The target was a NIPSNAP protein from Flavobacteriaceae, with this sequence: MITCHLKYIIDPYQLAAFEDYSKRWIKIVNRLGGQHHGYFMPSEGANNIAYALFSFPSFADYENYRKKMFSKDDKECVEAFKIAEDTRCIISYERNFLRPVFE

The starting binder was a nanobody (VHH), numbered sequentially along its chain: EVQLVESGGGVVQPGGSLRLSCAASGFTDNDHSMYWYRQAAGIERELIASITYEGSTTYVKSVKGRFTISRDNSENTMYLQMNSLRAEDTGLYYCAKGQWIDDPDSDSEVPFKLYWGQGTLVTVSS

Modelled complex:
């Protein structure tokens, strides 16, 4: 099992748009064979940093997910990405793969 | 091959007006958002206005009420009407437009790329 950790630098004037993007993406990851652990929005402290965590059984499953998420035939993905494009809510991101530890 | 060409920059006195244009060509999809950015000397390029294909607009505070973004989807052209110009509006103005890029093997987290014009210089001085 692998876990993807994403750190987003977001436009603080587009938090509502990024939250909509996040809710859509939780459903998309779960549909495409992953397990989403949630998006974590700014609360106290910095107003422009958010995190996301989701897992796949293997890198092969993650690679299949990448192919599907980049397909224009997947309307849910296209609609979610249109939010990010139109609002420019995502300024930058950093992606790391982690080995999860669960009880 | 995608191309964005800005025009309409120049020298103007404070309080004056300019109209910038951006002609887009070579895009496979025309329904992407378009943007105006500006860059003053020694500062990173900043987004100042955006317009969706459907005509929804956003502006940063420093230009809201003075600048108007518009687009003509039939001509694939975007405009920026700049009124009440100030010295702080001096800079290089860039047009940008997105295009969907199907490259799942990339490091990108999003399937679109911004394309940029060459920029047009606006100078506001007495």
């Amino acid at each position: 099992m692998i876990t993807c950790h994403l750190k987003y630098i977001i436009d603080p004037y587009q938090l509502a748009a990024f939250e909509d993007y996040s809710k859509r993406w939780i459903k998309i990851v779960n549909r495409l064979g992953g397990q989403h652990h949630g998006y974590f929005m700014p609360s106290e402290g910095a107003n422009n940093i958010a995190y996301a965590l989701f897992s796949f059984p293997s890198f092969a499953d993650y690679e299949n997910y990448r192919k599907k998420m980049f397909s224009k035939d997947d309307k849910e993905c296209v609609e979610a990405f249109k939010i990010a494009e139109d609002t420019r809510c995502i300024i930058s991101y950093e992606r790391n793969f982690l080995r999860p530890v669960f009880e | 091959e995608v191309q964005l060409v800005e025009s309409g920059g120049g020298v103007v006195q404070p309080g004056g007006s300019l109209r910038l244009s951006c002609a887009a060509s070579g895009f496979t999809d025309n329904d992407h958002s378009m943007y105006w950015y500006r860059q003053a000397a020694g500062i990173e390029r900043e987004l100042i206005a955006s317009i969706t294909y459907e005509g929804s607009t956003t502006y940063v505070k420093s230009v809201k009420g003075r600048f108007t973004i518009s687009r003509d989807n039939s001509e694939n052209t975007m405009y920026l009407q700049m009124n009440s110009l100030r010295a702080e509006d001096t800079g290089l103005y860039y047009c940008a437009k997105g295009q969907w890029i199907d490259d799942p093997d990339s490091d990108s987290e999003v399937p679109f790329k911004l394309y940029w014009g060459q920029g047009t210089l606006v100078t506001v001085s007495s």

All structures and changes in binding described here were computational predictions, and none was checked by experiment.

The first step made the replacement E109->M in the binder's CDR3. The glutamate had formed salt bridges with target R66 and R95, rested against target L6 and Y93, and hydrogen bonded to Y93 through its backbone. The variant ranked worse than the start, which remained the running best. It could not be placed reliably on the target, so its contacts were unknown. Methionine has no charge to offer the arginines, which was a plausible reason for the decline.

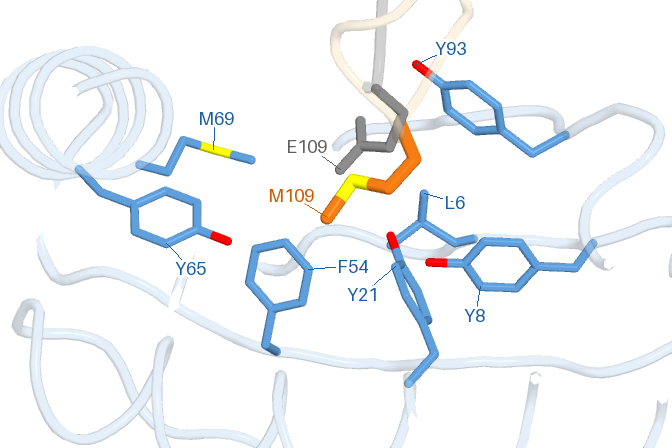
E109->M, with the old side chain in gray, the new one in orange, and target residues including L6, Y21, M69 and Y93 in blue. Each close-up shows one of several predicted models, with close polar atoms joined by dashes; some don't hold up in repeat predictions, and the text doesn't count them.

In CDR1, H32->R changed a histidine that had lain against target E85 and hydrogen bonded to it. By the model, this variant was more likely to bind, and it became the running best. The arginine formed a salt bridge with E85, and binder E109 gained packing against target R95. Pairing a full positive charge with the glutamate apparently outweighed the arginine's closeness to the positive target K72.

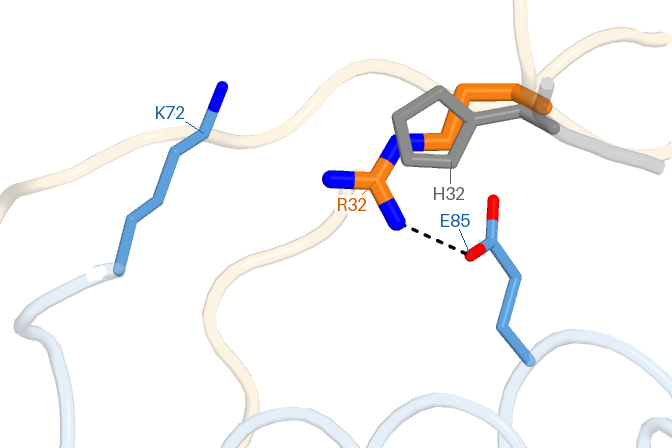
H32->R beside target K72 and E85.

The next step, D29->Y, replaced a CDR1 aspartate that had made a salt bridge with target K72. The design ranked far worse than the running best. No dependable bound arrangement emerged, so the cause stayed uncertain. Either the loss of the charge or the bulk of a ring in this loop could have contributed.

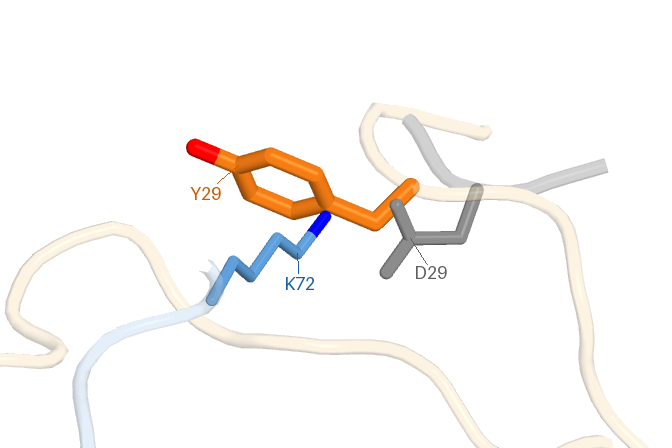
D29->Y near target K72, with the variant laid onto the earlier design's pose.

Late in CDR3, L114->Y exchanged a leucine that had leaned on target R88. The model rated this variant far less likely to bind. Yet the tyrosine still met R88, and it added packing against target E85 and a hydrogen bond to that residue's backbone. The contacts did not explain the result, a reminder that a busier interface need not rank higher.

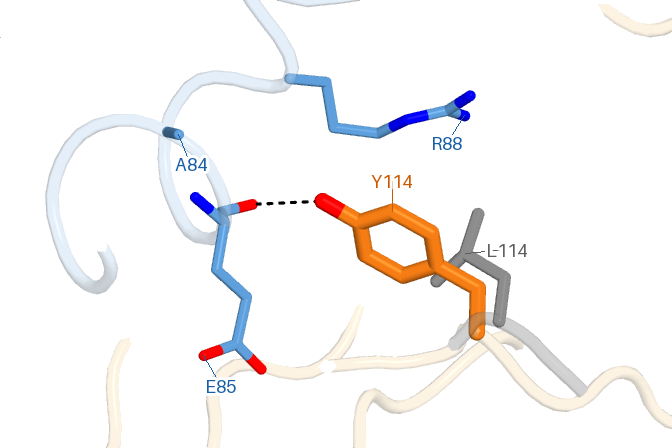
L114->Y with target A84, E85 and R88.

The replacement S33->R fell on a CDR1 serine that had hydrogen bonded to target D86. It ranked worse and was not kept. The arginine lay against D86 and formed a salt bridge with it, but binder T52 lost its packing on D86 and binder E54 lost its salt bridge with target K82. The long side chain seemed to have made its own pairing at the expense of its CDR2 neighbors.

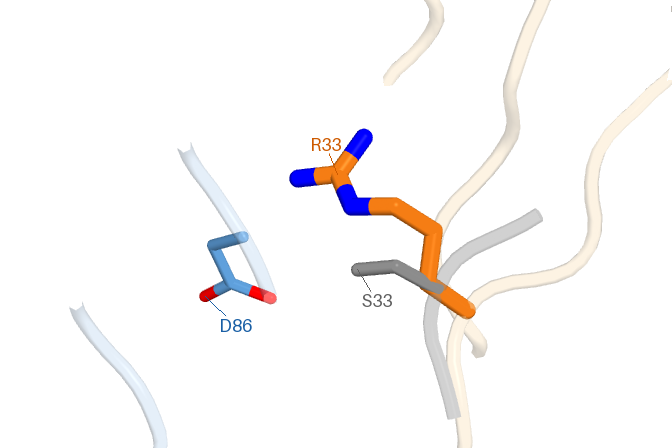
S33->R next to target D86.

At the base of CDR3, G98->S put a side chain on a glycine that had only grazed target E85. The variant ranked better, and S98 joined R32 in the running best. The serine fitted against E85 and hydrogen bonded to it, although binder W100 lost its packing against target F70. A small hydroxyl group probably suited this spot because it could reach the glutamate while needing little room.

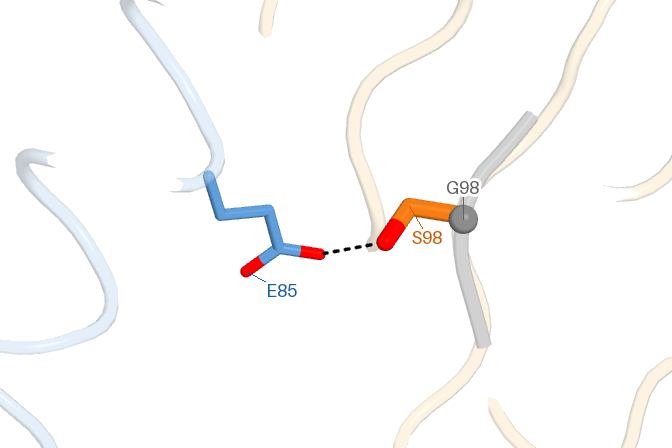
G98->S next to target E85.

One step then combined S98->A and P104->S in CDR3. The serine had packed and hydrogen bonded with target E85, while the proline had sat against target R66, K67 and F70, its backbone bonded to R66. Together the replacements left the design far less likely to bind, by the model. A98 touched E85 without a hydrogen bond, and S104 kept only the F70 contact. Hydrogen bonds from binder W100 to the target F70 backbone and from binder S108 to target Y93 also disappeared, though the backbone of binder S33 gained one to E85. The missing hydroxyl and a looser loop were both possible causes, and this step could not separate them.

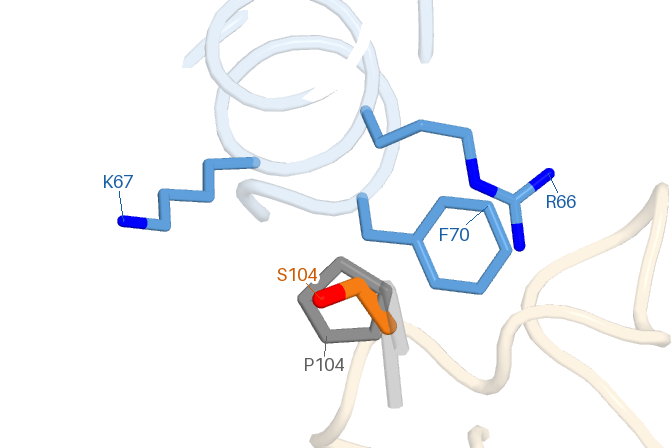
P104->S with target R66, K67 and F70.

Back in CDR1, S33->E replaced the serine that had hydrogen bonded to target D86. This design ranked far worse. The glutamate put a negative charge near D86, and binder T52 and E54 again lost their respective contacts with target D86 and K82. Since arginine and glutamate disturbed the same neighbors, size was the likely shared problem, with repulsion perhaps adding to the cost of glutamate.

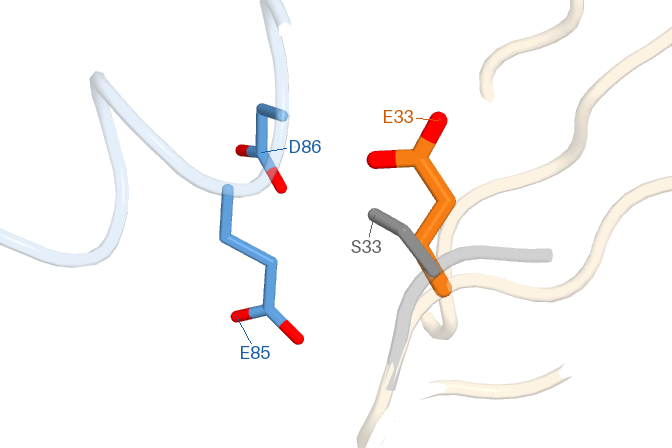
S33->E beside target E85 and D86.

With L114->P, the CDR3 leucine resting on target R88 became a proline. Binding was less likely, by the model, than for the running best. The proline had no lasting contact with the target, although binder Y37 gained a hydrogen bond to R88 and binder W100 regained its packing on target F70. Taken with the tyrosine variant, this suggested that leucine's size and shape fitted the position better than either ring.

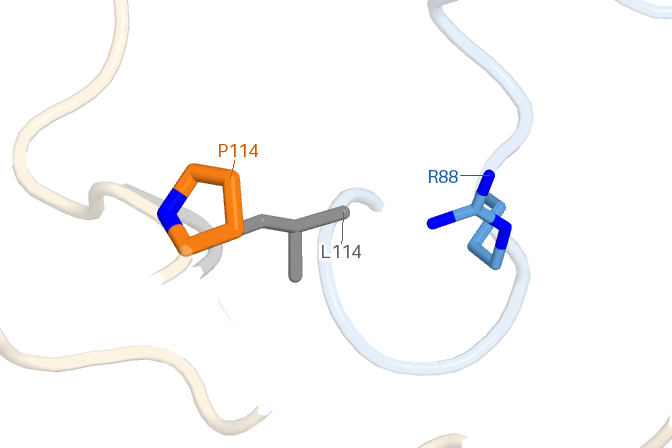
L114->P near target R88.

The following step paired I101->V with S108->M, both in CDR3. The isoleucine had only brushed target F70, while the serine had hydrogen bonded to target Y93 and, through its backbone, to target R66. The pair ranked worse. The valine stayed at the fringe of F70, and the methionine kept the backbone bond and settled against F70 but made no bond to Y93. Losing the serine hydroxyl was a reasonable explanation, though an effect of the valine could not be excluded.

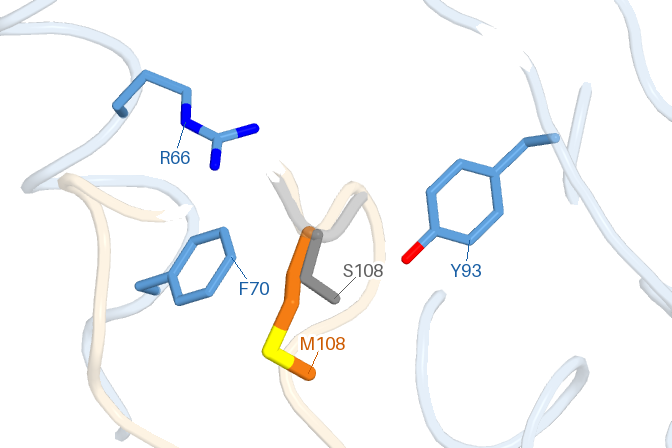
S108->M among target R66, F70 and Y93.

In W100->Y, one aromatic CDR3 residue replaced another. The tryptophan had lain against target K72 and V78 and hydrogen bonded to the backbone of target F70. The model found the variant less likely to bind. Tyrosine preserved the hydrogen bond and the K72 contact but no longer packed against V78, so the larger ring system was probably useful for reaching that nonpolar side chain.

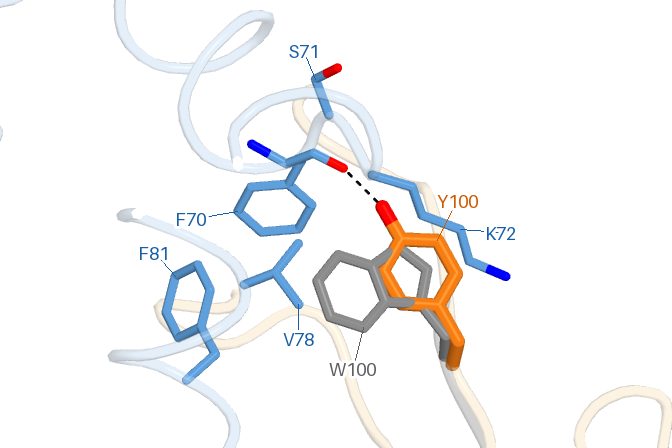
W100->Y with target F70, S71, K72, V78 and F81.

Next, D107->E lengthened an acidic CDR3 residue that had made only glancing contact with target R66, Y93 and R95. The variant ranked about the same, and the running best kept its aspartate. The glutamate was just as marginal toward those residues, consistent with an unchanged charge at a loosely engaged position.

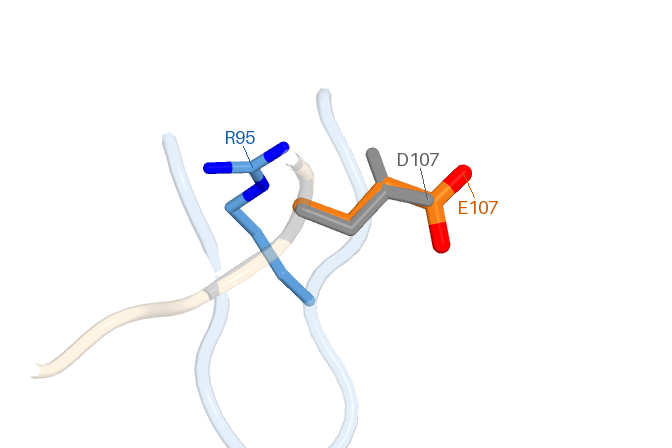
D107->E near target R95.

The replacement R32->H restored the starting residue in CDR1, removing an arginine that had formed a salt bridge with target E85 while lying near target K72. The reversion ranked worse. Histidine once more packed and hydrogen bonded with E85, without a salt bridge. Arginine was thus preferred with either glycine or serine at binder position 98, which supported the charge pair as the reason.

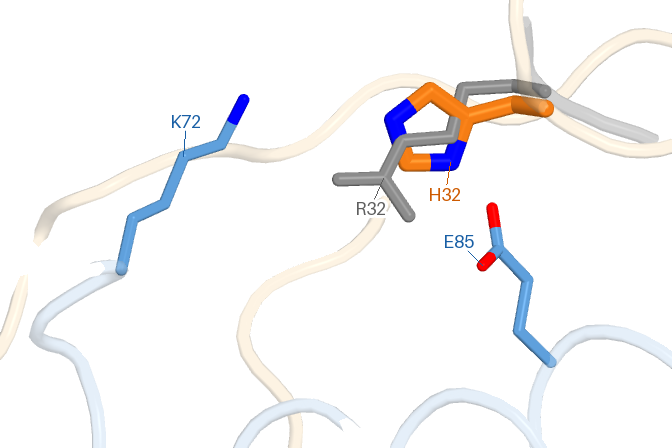
R32->H beside target K72 and E85.

A single replacement, S108->Y, then changed the CDR3 serine that had bonded to target Y93 and, by its backbone, to target R66. By the model, the design was less likely to bind. The backbone bond survived, but the bond to Y93 went, as did the one from binder W100 to the backbone of target F70. Both methionine and tyrosine had given up the Y93 bond, suggesting that the position suited a hydroxyl held close to the main chain.

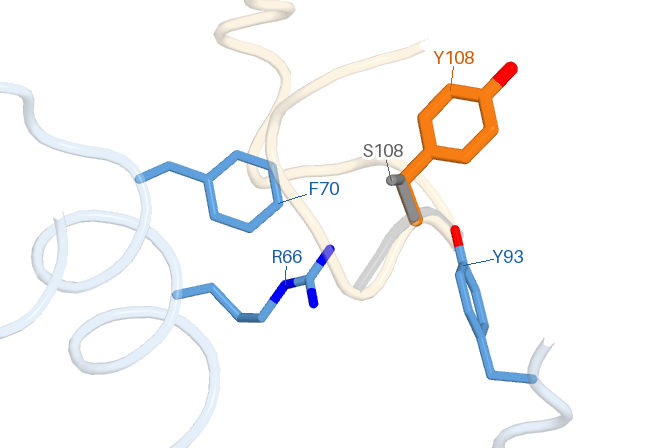
S108->Y among target R66, F70 and Y93.

Further along CDR3, P111->S replaced a proline nestled against target F70 and F81. This variant ranked far worse. The serine still touched both rings, but binder P104 lost its packing on F70, binder S108 its hydrogen bond to target Y93, and binder E109 its salt bridge with target R66. Such scattered losses implied that the rigid proline had helped hold the loop in shape.

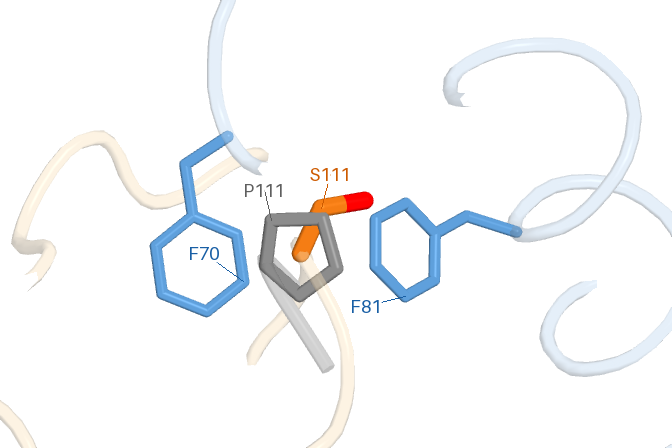
P111->S against target F70 and F81.

Another step combined T58->I in CDR2 with S106->P in CDR3. The threonine had lacked any consistent target contact, and the serine's backbone had hydrogen bonded to target R66. The design was far more likely to bind, by the model, and became the running best. The isoleucine packed against target T87, and the proline's backbone bonded to both R66 and target R95. Binder W100 traded its contacts with target F70 and K72 for packing and a hydrogen bond with target E85. Binder D29 lost its salt bridge with K72, and binder R32 came near the like charge of target K82. Added nonpolar contact and a stiffer CDR3 could each have helped, but neither replacement was tried alone.

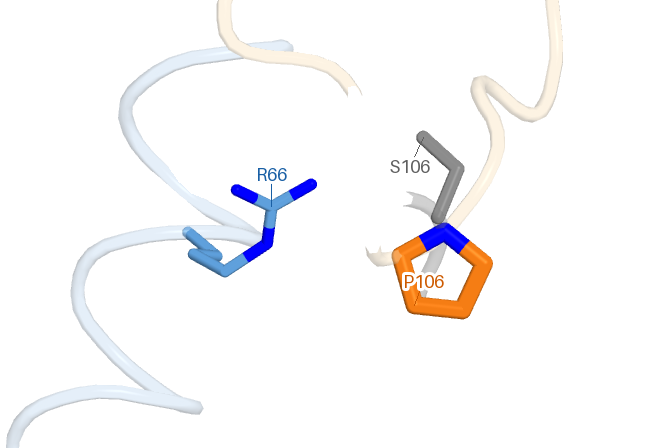
S106->P next to target R66.

That design was the best overall and ranked far better than the start. It carried H32->R, T58->I, G98->S and S106->P, and its interface was predicted with confidence.

Its sequence was: EVQLVESGGGVVQPGGSLRLSCAASGFTDNDRSMYWYRQAAGIERELIASITYEGSTIYVKSVKGRFTISRDNSENTMYLQMNSLRAEDTGLYYCAKSQWIDDPDPDSEVPFKLYWGQGTLVTVSS

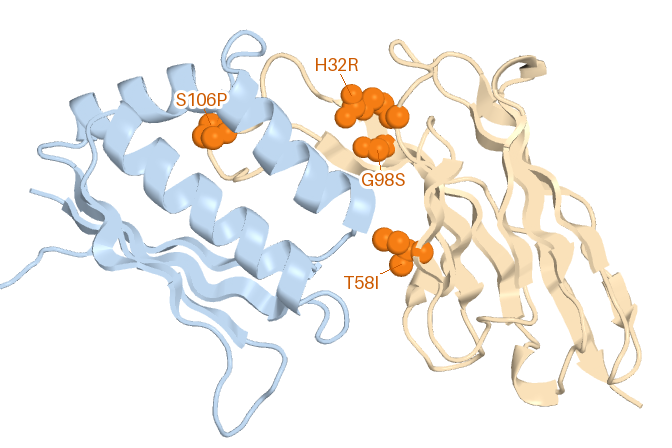
The whole final complex, with the target in pale blue, the binder in pale orange, and the side chains that differ from the start as orange spheres.

The predictions favored a binder that complemented both the acidic and the basic parts of this target and covered its exposed aromatic rings. At the acidic helix residues E85 and D86, they preferred arginine at binder position 32 and small hydrogen-bonding serines at 33 and 98. At target R66 and R95, they favored binder E109, supported by backbone hydrogen bonds from CDR3 and a small serine at 108. The nonpolar target residues F70, V78 and F81 were covered by binder W100, P104, V110, P111 and F112, with tryptophan preferred to tyrosine at 100 and proline to serine at 111. Leucine at binder position 114 suited target R88, and binder I58 and P106 were favored as a pair.

The predictions argued against long or bulky side chains at binder positions 33 and 108, especially an acid facing target D86, and against methionine at 109 or tyrosine or proline at 114. Tyrosine at binder position 29 was also strongly disfavored, even though the best design paired target K72 with binder D102 instead of D29. Several lower-ranked variants kept or gained local contacts while losing others elsewhere, so a replacement was best judged by its predicted effect on the whole interface.